The target was gp17, a tail completion protein from Herbaspirillum, represented by a sequence that may cover only one domain. Its binding site combined a stretch of strands with neighboring loops and helical segments.

Target sequence: MTLEETIVAAIQTVPALAAQPIRPNAADDADRAPYVIYRQVGGRREQVLRGDCGLANPRVQIDVYAETALQAASLKKAIRTAILDTPALSATLIDEGSGEDPASKLQRQRQDFSFWFQDPN

The starting design was a helical minibinder of 82 residues: SPNLDQVEAVIRRVKNPETRRKLLARLDEVRAKGPRLTPQDVDDFMHFAVDHQAGLTKAELRAVLMALIALNQEAQERARNQ

Computed backbone of the complex, before any changes:
Amino acid sequence: MTLEETIVAAIQTVPALAAQPIRPNAADDADRAPYVIYRQVGGRREQVLRGDCGLANPRVQIDVYAETALQAASLKKAIRTAILDTPALSATLIDEGSGEDPASKLQRQRQDFSFWFQDPN
Amino acid sequence: SPNLDQVEAVIRRVKNPETRRKLLARLDEVRAKGPRLTPQDVDDFMHFAVDHQAGLTKAELRAVLMALIALNQEAQERARNQ
């Protein structure tokens, strides 16, 4: 499985998100909360590993959007557990934040992860 | 800590003596943090190992990173329980 497929599969283990939108980069106009947006972001030490050891260190931002602050916080915690419990991701939580999205008025919970990921092929 | 001992054991098998010394010195800094060791500290150590990968074989780099992943998971578990 690719990195993206592994992230999506992990988030889908959260029951409240299993049938909900999980999108790269941006939500579709028809998406209704709760939904998840993920994007690969640059980091201070993002590098291509040398020596062909078979590991990569991508950094990924994962946002969940929900109608209420309590729901968004609960879903962020559930996503964190699912990601940290996925051995293939070898994840570290680097940073997090929260706030109301001004345009949609949805409650947004942001988490930035550092992954150490092996491509099986 | 068994995970710290495993990291040390893996580093001591590194063949290049200068790279081994640098990794052991960084491990000393990590041990000195004791209960204050954070997941970020361990992730920084992993990047330090990558910065010195020219002095590591592919197998050595992988072994060091895999041992540090286990240590990182321990640090994350501690952080969640606080």
């Amino acid at each position: 499985m690719t990195l993206e497929e592994t992230i999506v599969a992990a988030i889908q283990t959260v029951p409240a998100l299993a049938a909900q939108p999980i999108r790269p980069n941006a939500a579709d106009d028809a998406d209704r909360a709760p939904y998840v947006i993920y994007r690969q972001v640059g980091g201070r030490r993002e590098q291509v590993l040398r020596g062909d050891c078979g590991l990569a260190n991508p950094r990924v931002q994962i946002d969940v959007y929900a109608e209420t602050a309590l729901q968004a916080a609960s879903l962020k915690k559930a996503i964190r557990t699912a990601i940290l419990d996925t051995p293939a991701l070898s994840a570290t939580l680097i940073d997090e934040g929260s706030g109301e999205d001004p345009a949609s008025k949805l409650q947004r919970q942001r988490q930035d992860f550092s992954f150490w990921f092996q491509d099986p092929n | 800590s068994p995970n710290l001992d495993q990291v040390e054991a893996v580093i001591r098998r590194v063949k290049n003596p200068e790279t081994r010394r640098k990794l052991l010195a960084r491990l000393d800094e990590v041990r000195a943090k004791g209960p204050r060791l954070t997941p970020q500290d361990v992730d920084d150590f992993m990047h330090f190992a990558v910065d010195h990968q020219a002095g590591l074989t592919k197998a050595e780099l992988r072994a060091v990173l895999m041992a540090l992943i286990a240590l990182n998971q321990e640090a994350q578990e501690r952080a969640r329980n606080q």

All structures and effects on binding described here were computed by a predictive model, and none was measured at the bench.

The binder met the target with its third and fourth helices. Binder residues Met46, His47, Val50, Leu65 and Ile69 gathered around the target's Trp116, while binder Asp43 hydrogen-bonded to that tryptophan and to target Ser114. Each new design was made from the template, meaning the best design so far, and compared with it.

The swap N16D, in a binder loop, had a positive predicted effect. Neither asparagine nor aspartate kept up any contact with the target, so the interface did not explain the gain. Asp16 entered the template.

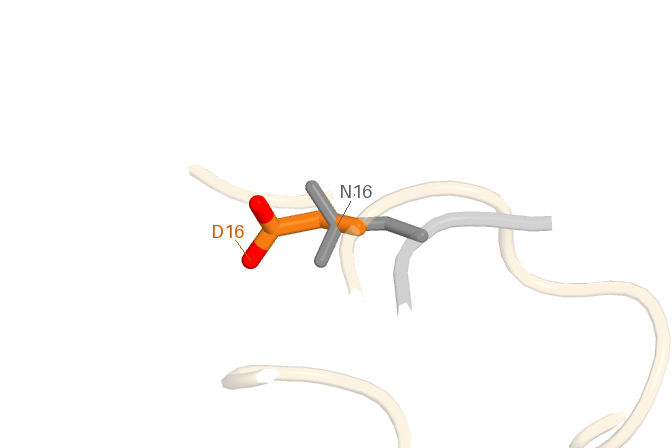
The N16D swap, with the old side chain in gray and the new one in orange; target residues, blue in close-ups, were too distant to be drawn here. Only one of the repeated predictions is pictured each time, with dashes for its possible hydrogen bonds; the description keeps to bonds found in a majority of the models.

With Q73R, in helix 4, the design ranked better. Glutamine had only grazed target Pro87 and Ser90, whereas the longer arginine donated a hydrogen bond to the backbone of Pro87. That bond may have outweighed the loss of packing between binder His47 and target Arg45. The swap was kept.

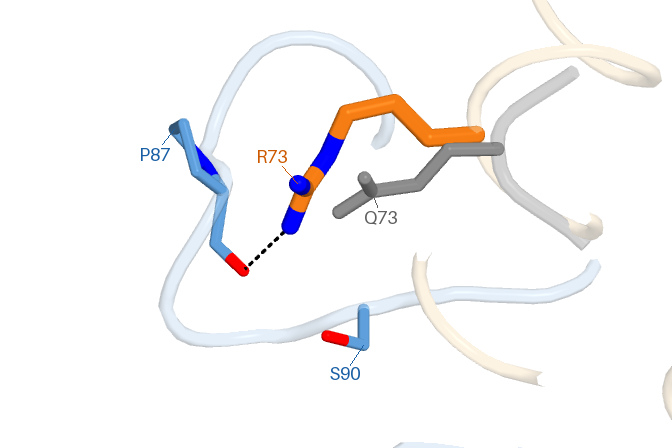
The Q73R swap beside target Pro87 and Ser90.

The pair I69A+N72D, also in helix 4, was predicted to destabilize the complex greatly. Binder Ile69 had rested against target Ser90 and Trp116, and binder Asn72 had hydrogen-bonded to target Thr92. After the swaps, the binder could not be placed reliably. Alanine offers less nonpolar surface and aspartate lacks the amide's hydrogen bond donor, so either or both could have been responsible. Neither was retained.

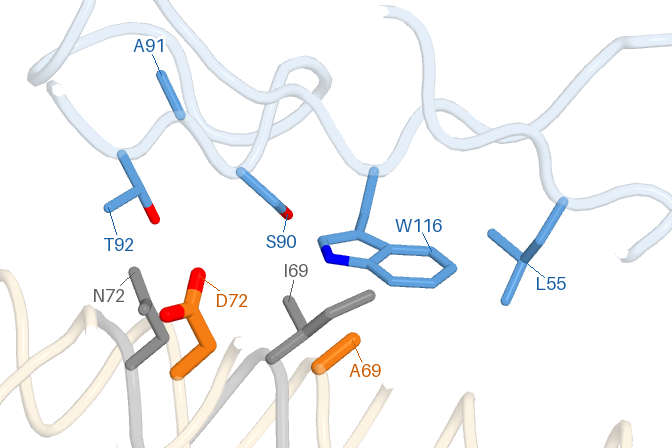
The I69A+N72D swaps with target Leu55, Ser90, Ala91, Thr92 and Trp116.

In helix 3, P39H had a strongly negative predicted effect. Histidine packed against target Thr92, which proline had merely brushed, but binder Asp43 lost its hydrogen bond to target Ser114. The larger ring may have made its contact at the expense of a more valuable one nearby. Pro39 stayed.

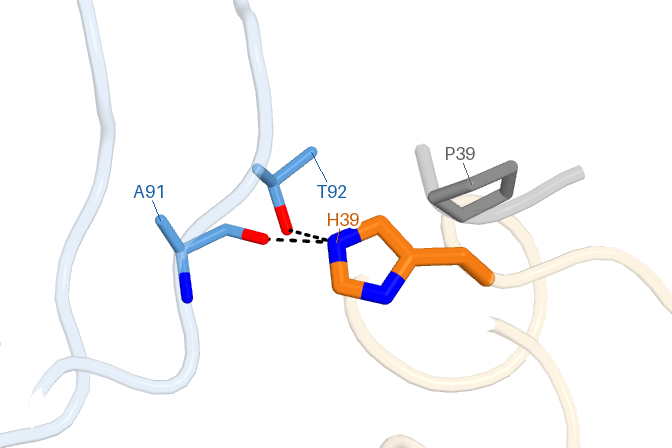
The P39H swap near target Ala91 and Thr92.

The design carrying D43H+I69Y was expected to be a much weaker binder. In the template, Asp43 lay against target Thr92 and bonded to target Ser114 and Trp116, while binder Ile69 packed on the same tryptophan. With bulky rings at both positions, no dependable arrangement of the complex emerged. Crowding and lost hydrogen bonds were plausible causes, but the swaps could not be judged separately, and both were dropped.

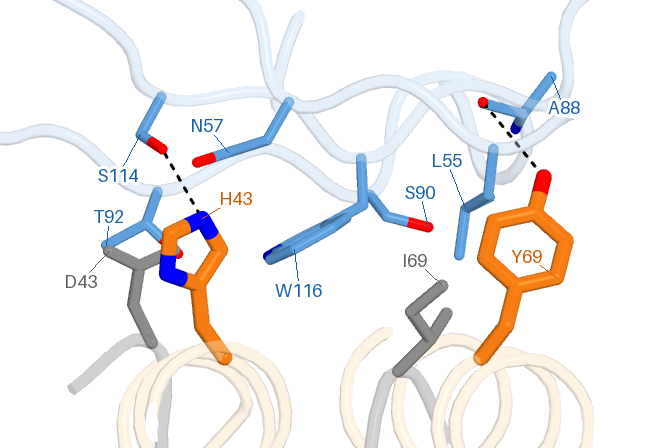
The D43H+I69Y swaps amid target residues including Ser90, Thr92, Ser114 and Trp116.

R62N, in helix 4, ranked far worse. Arginine had formed hydrogen bonds to the backbone of target Cys53 and to target Gln118. Asparagine made only glancing contact with these residues and target Leu55. Although polar, it was probably too short to bridge the two partners, and the template kept Arg62.

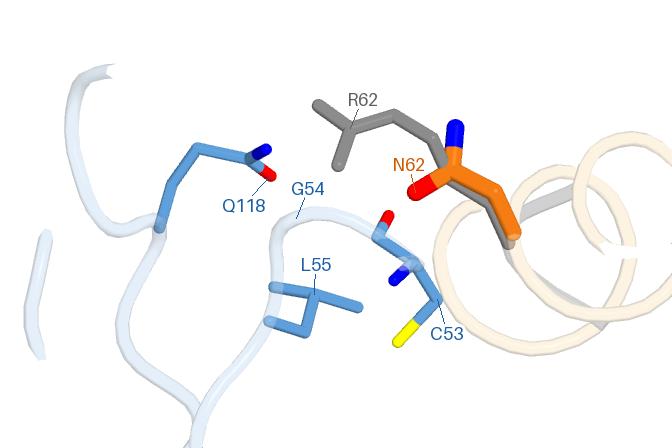
The R62N swap with target Cys53, Gly54, Leu55 and Gln118.

The predicted effect of Q40D, in helix 3, was negative. Glutamine's hydrogen bond to the backbone of target Leu93 disappeared, and aspartate scarcely reached target Arg45 and Thr92. New packing of binder Gln53 against target Arg50 did not make up the difference. A charge near the interface without a firm partner may have been costly, and the swap was set aside.

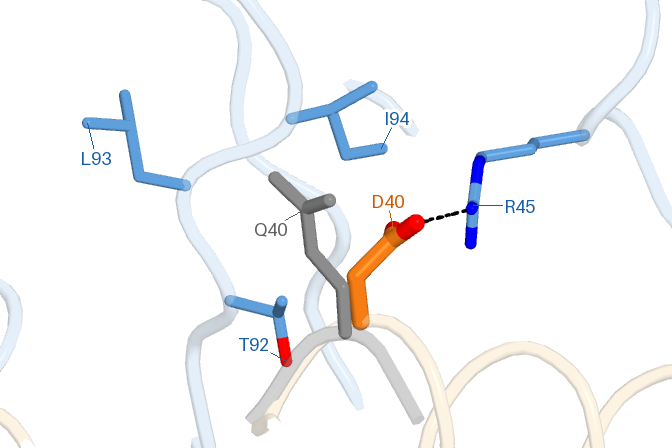
The Q40D swap with target Arg45, Thr92, Leu93 and Ile94.

At the same position, Q40V was predicted to stabilize the complex greatly. Valine also gave up the backbone bond and only lightly touched target Thr92 and Leu93, while binder Val50 gained packing against target Val48. The bond was therefore dispensable, and its loss alone could not explain the aspartate result. A small, uncharged side chain perhaps let the helix settle more favorably beside the target strand. This design became the template.

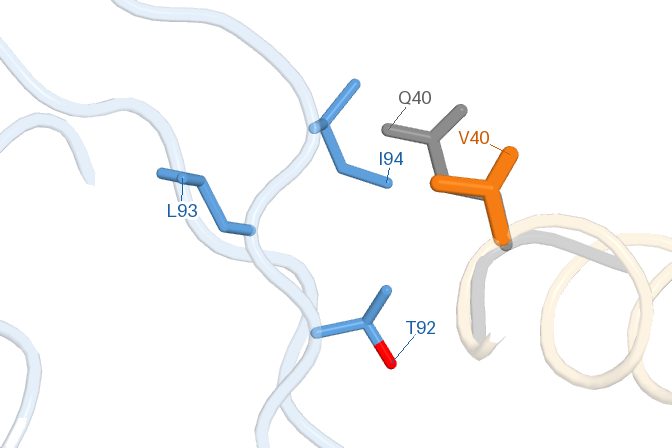
The Q40V swap beside target Thr92, Leu93 and Ile94.

The charge reversal R73D ranked worse. In this template, Arg73 only skimmed target Pro87 and Ser90, and aspartate made no lasting contact at all. Elsewhere, binder Ile69 gained packing on target Leu55, but the salt bridge from binder Lys58 to target Asp52 was lost. Part of the cost may thus have come from a shift along helix 4. Arg73 remained.

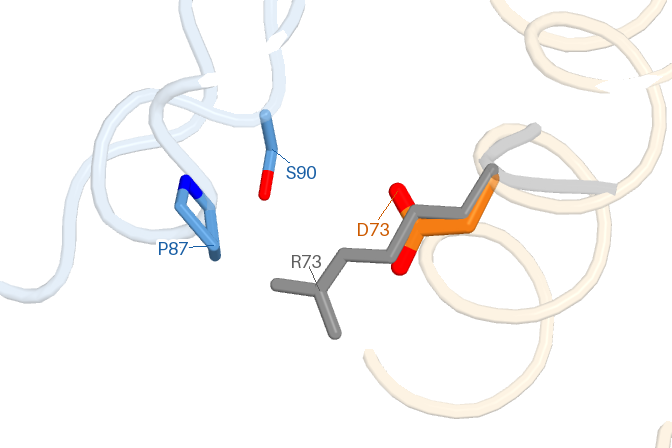
The R73D swap near target Pro87 and Ser90.

K33A, in helix 2, was predicted to be neutral. Neither side chain engaged the target, which was consistent with this tolerance, and added packing between binder Arg62 and target Cys53 brought no evident benefit. The template was unchanged.

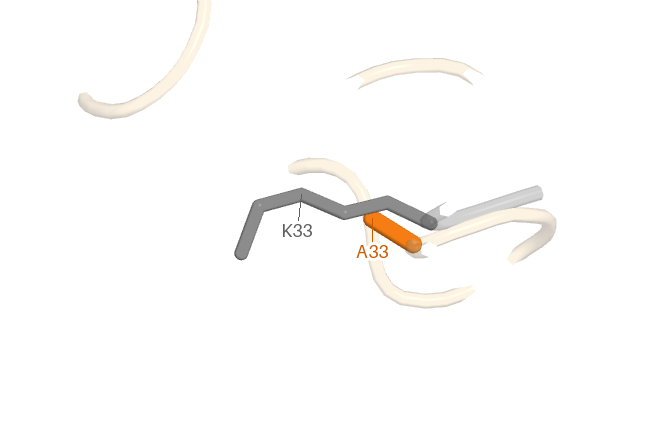
The K33A swap, with no target residue near enough to be drawn.

With H47L, in helix 3, the ranking stayed about the same. Histidine had hydrogen-bonded to target Asn57 and leaned on target Trp116. Leucine could not form that bond, but it packed against both the tryptophan and target Arg45, apparently an even exchange. His47 was retained.

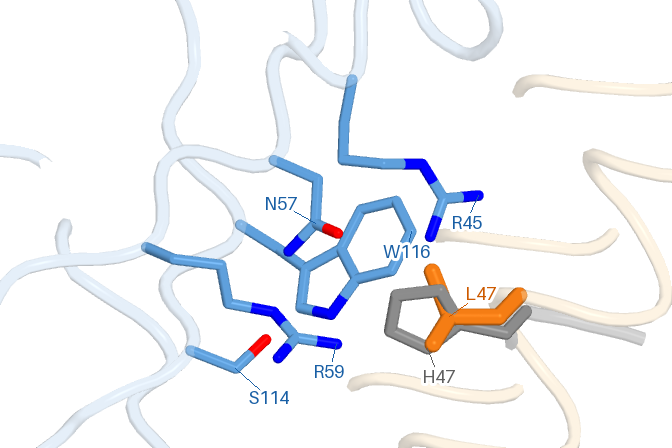
The H47L swap with target Arg45, Asn57, Arg59, Ser114 and Trp116.

L65Q, in helix 4, was expected to give a far weaker binder. Leucine had nestled against target Leu55 and Trp116. Glutamine still touched Leu55 and even bonded to its backbone, but no longer packed on the tryptophan. Binder Ile69 also lost that ring, and binder Leu61 and Arg62 lost their contacts with target Cys53, although binder Lys58 gained one. A polar amide seemed a poor substitute in this hydrophobic cluster, and it was not kept.

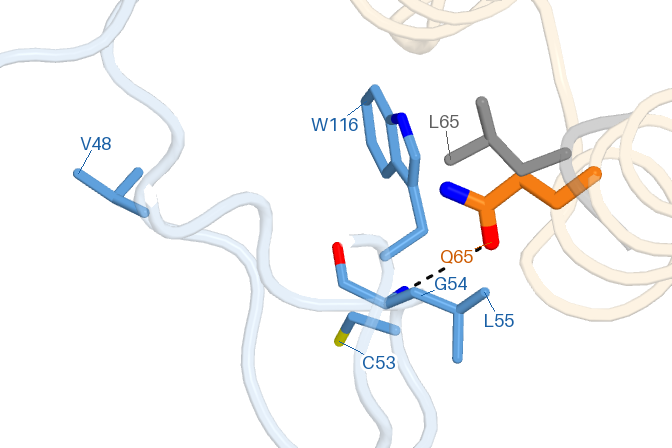
The L65Q swap with target Val48, Cys53, Gly54, Leu55 and Trp116.

For M46F, in helix 3, the predicted effect was strongly negative. Both side chains packed against target Trp116, but their surroundings changed. Binder Asp51 and Gln53 gained hydrogen bonds to the target loop spanning Gln47 to Arg50. Meanwhile, binder Val50, Lys58 and Ile69 lost interactions with target Val48, Asp52 and Trp116, respectively. The rigid ring probably displaced an interface that flexible methionine had accommodated, and Met46 stayed.

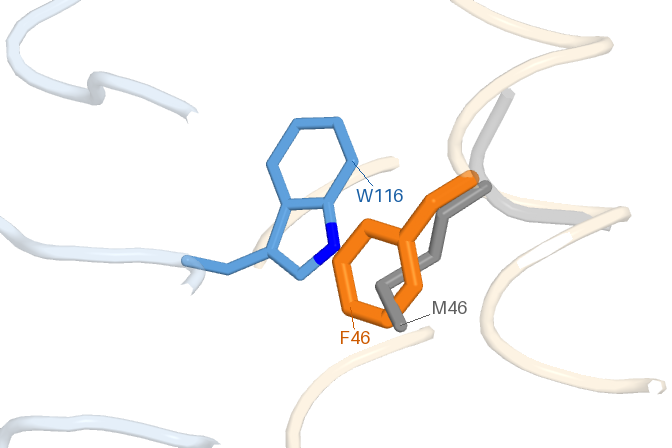
The M46F swap beside target Trp116.

The combination L4A+K58S was predicted to stabilize the complex. Position 4, in helix 1, had no persistent target contact before or after. At position 58, in helix 4, serine replaced the salt bridge to target Asp52 with a hydrogen bond and remained packed against it. Binder Gln53 and the backbone of binder Leu56 gained hydrogen bonds with target Arg50, while binder Val50 lost its packing on target Val48. The shorter serine may have let the two loops approach, although neither swap was tested alone. Both were carried forward.

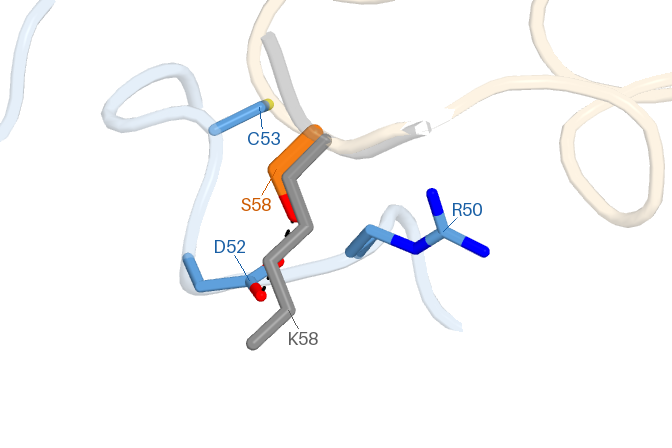
The K58S swap with target Arg50, Asp52 and Cys53.

The design with I69F ranked worse. Phenylalanine preserved isoleucine's contacts with target Ser90 and Trp116 and added target Leu55, but the backbone of binder Gln53 lost its bond to target Arg50. Extra bulk may have disturbed the fit farther along the interface. The template kept Ile69.

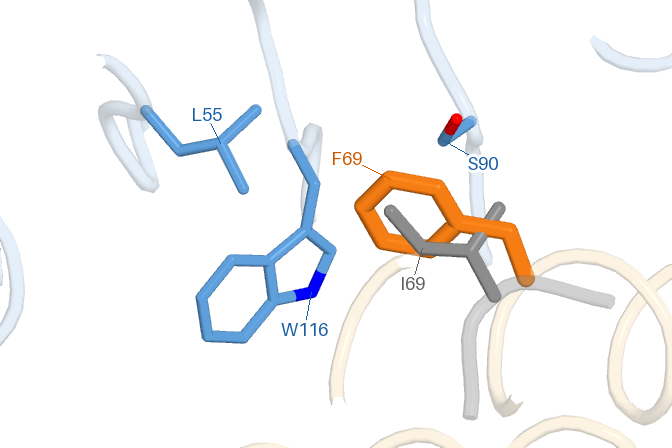
The I69F swap with target Leu55, Ser90 and Trp116.

L65F was predicted to destabilize the complex severely. The ring retained leucine's partners, target Leu55 and Trp116, and reached target Leu49, while binder Val40 and Leu61 also gained packing. However, binder Arg62 lost its hydrogen bonds to target Cys53 and Gln118, and binder Ile69 parted from target Ser90. The larger residue seemed to push helix 4 out of position, and it was discarded.

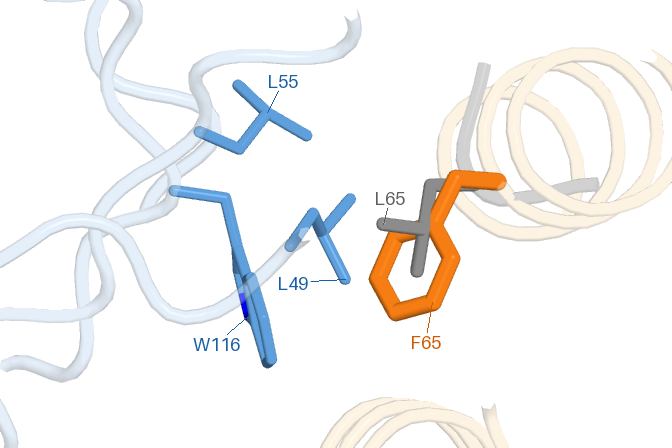
The L65F swap among target Leu49, Leu55 and Trp116.

With L65M, the design was expected to be a weaker binder. Methionine touched target Leu55 and Trp116 just as leucine had, and binder Val50 gained contact with target Gln47, so the contacts left the decline unexplained. Taken together, the swaps at position 65 suggested a preference for leucine's compact, branched shape as well as its hydrophobicity. Leu65 remained.

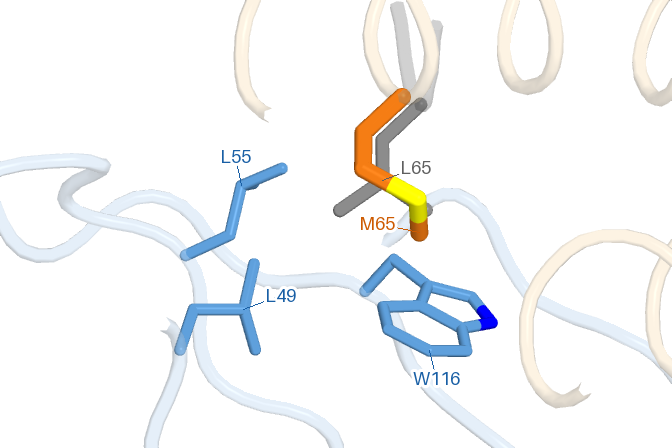
The L65M swap among target Leu49, Leu55 and Trp116.

F48L, in helix 3, had a neutral predicted effect. Phenylalanine had made only marginal contact with target Arg45, and leucine made none that lasted, so the ring probably contributed little. The swap was not adopted.

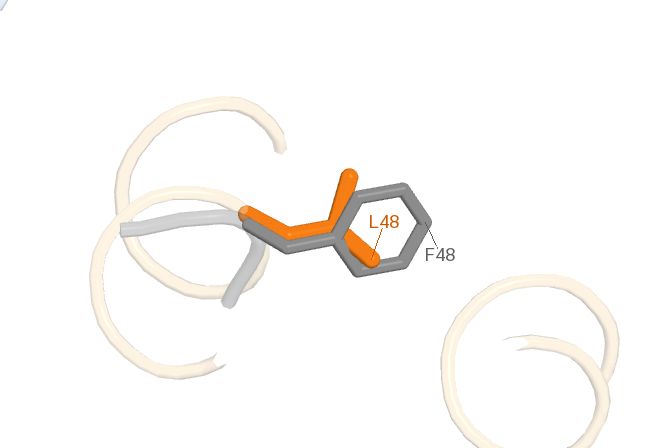
The F48L swap, with no target residue within drawing range.

The best design overall carried L4A+N16D+Q40V+K58S+Q73R. It ranked far better than the starting design, and its interface was predicted with confidence.

Final sequence: SPNADQVEAVIRRVKDPETRRKLLARLDEVRAKGPRLTPVDVDDFMHFAVDHQAGLTSAELRAVLMALIALNREAQERARNQ

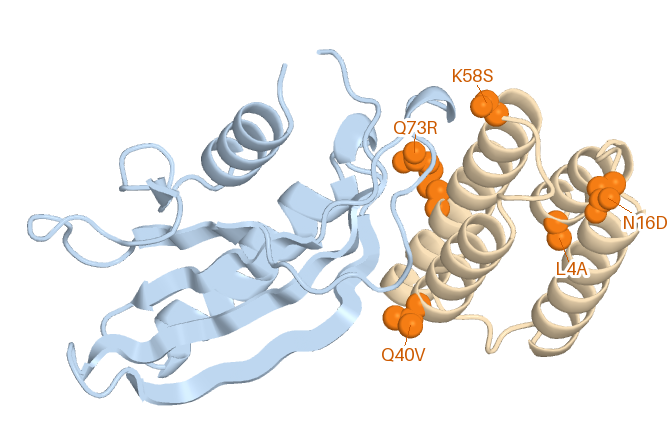
The whole final complex, with the target in pale blue, the binder in pale orange and the side chains that differ from the start as orange spheres.

The predictions favored a binder that surrounded target Trp116 with nonpolar side chains of moderate size: flexible methionine at position 46, valine at 50, leucine at 65 and isoleucine at 69. Binder position 47 accepted histidine or leucine. Around this center, the favored designs kept aspartate at 43 for target Ser114 and Trp116, a long arginine at 62 for target Cys53 and Gln118, and asparagine at 72 for target Thr92. Binder Gln76 and Arg80 extended the final interface to target Ala91 and Asp85, though neither was varied.

At the edges, the predictions favored valine at binder position 40 and arginine at 73, and disfavored aspartate at either. Serine at 58, introduced together with alanine at 4, accompanied added hydrogen bonds between the binder's loop and target Arg50. The changes to avoid were a polar residue at 65, a shortened side chain at 62, and aromatic rings at 39, 46, 65 or 69, where local packing survived or grew while contacts elsewhere were lost.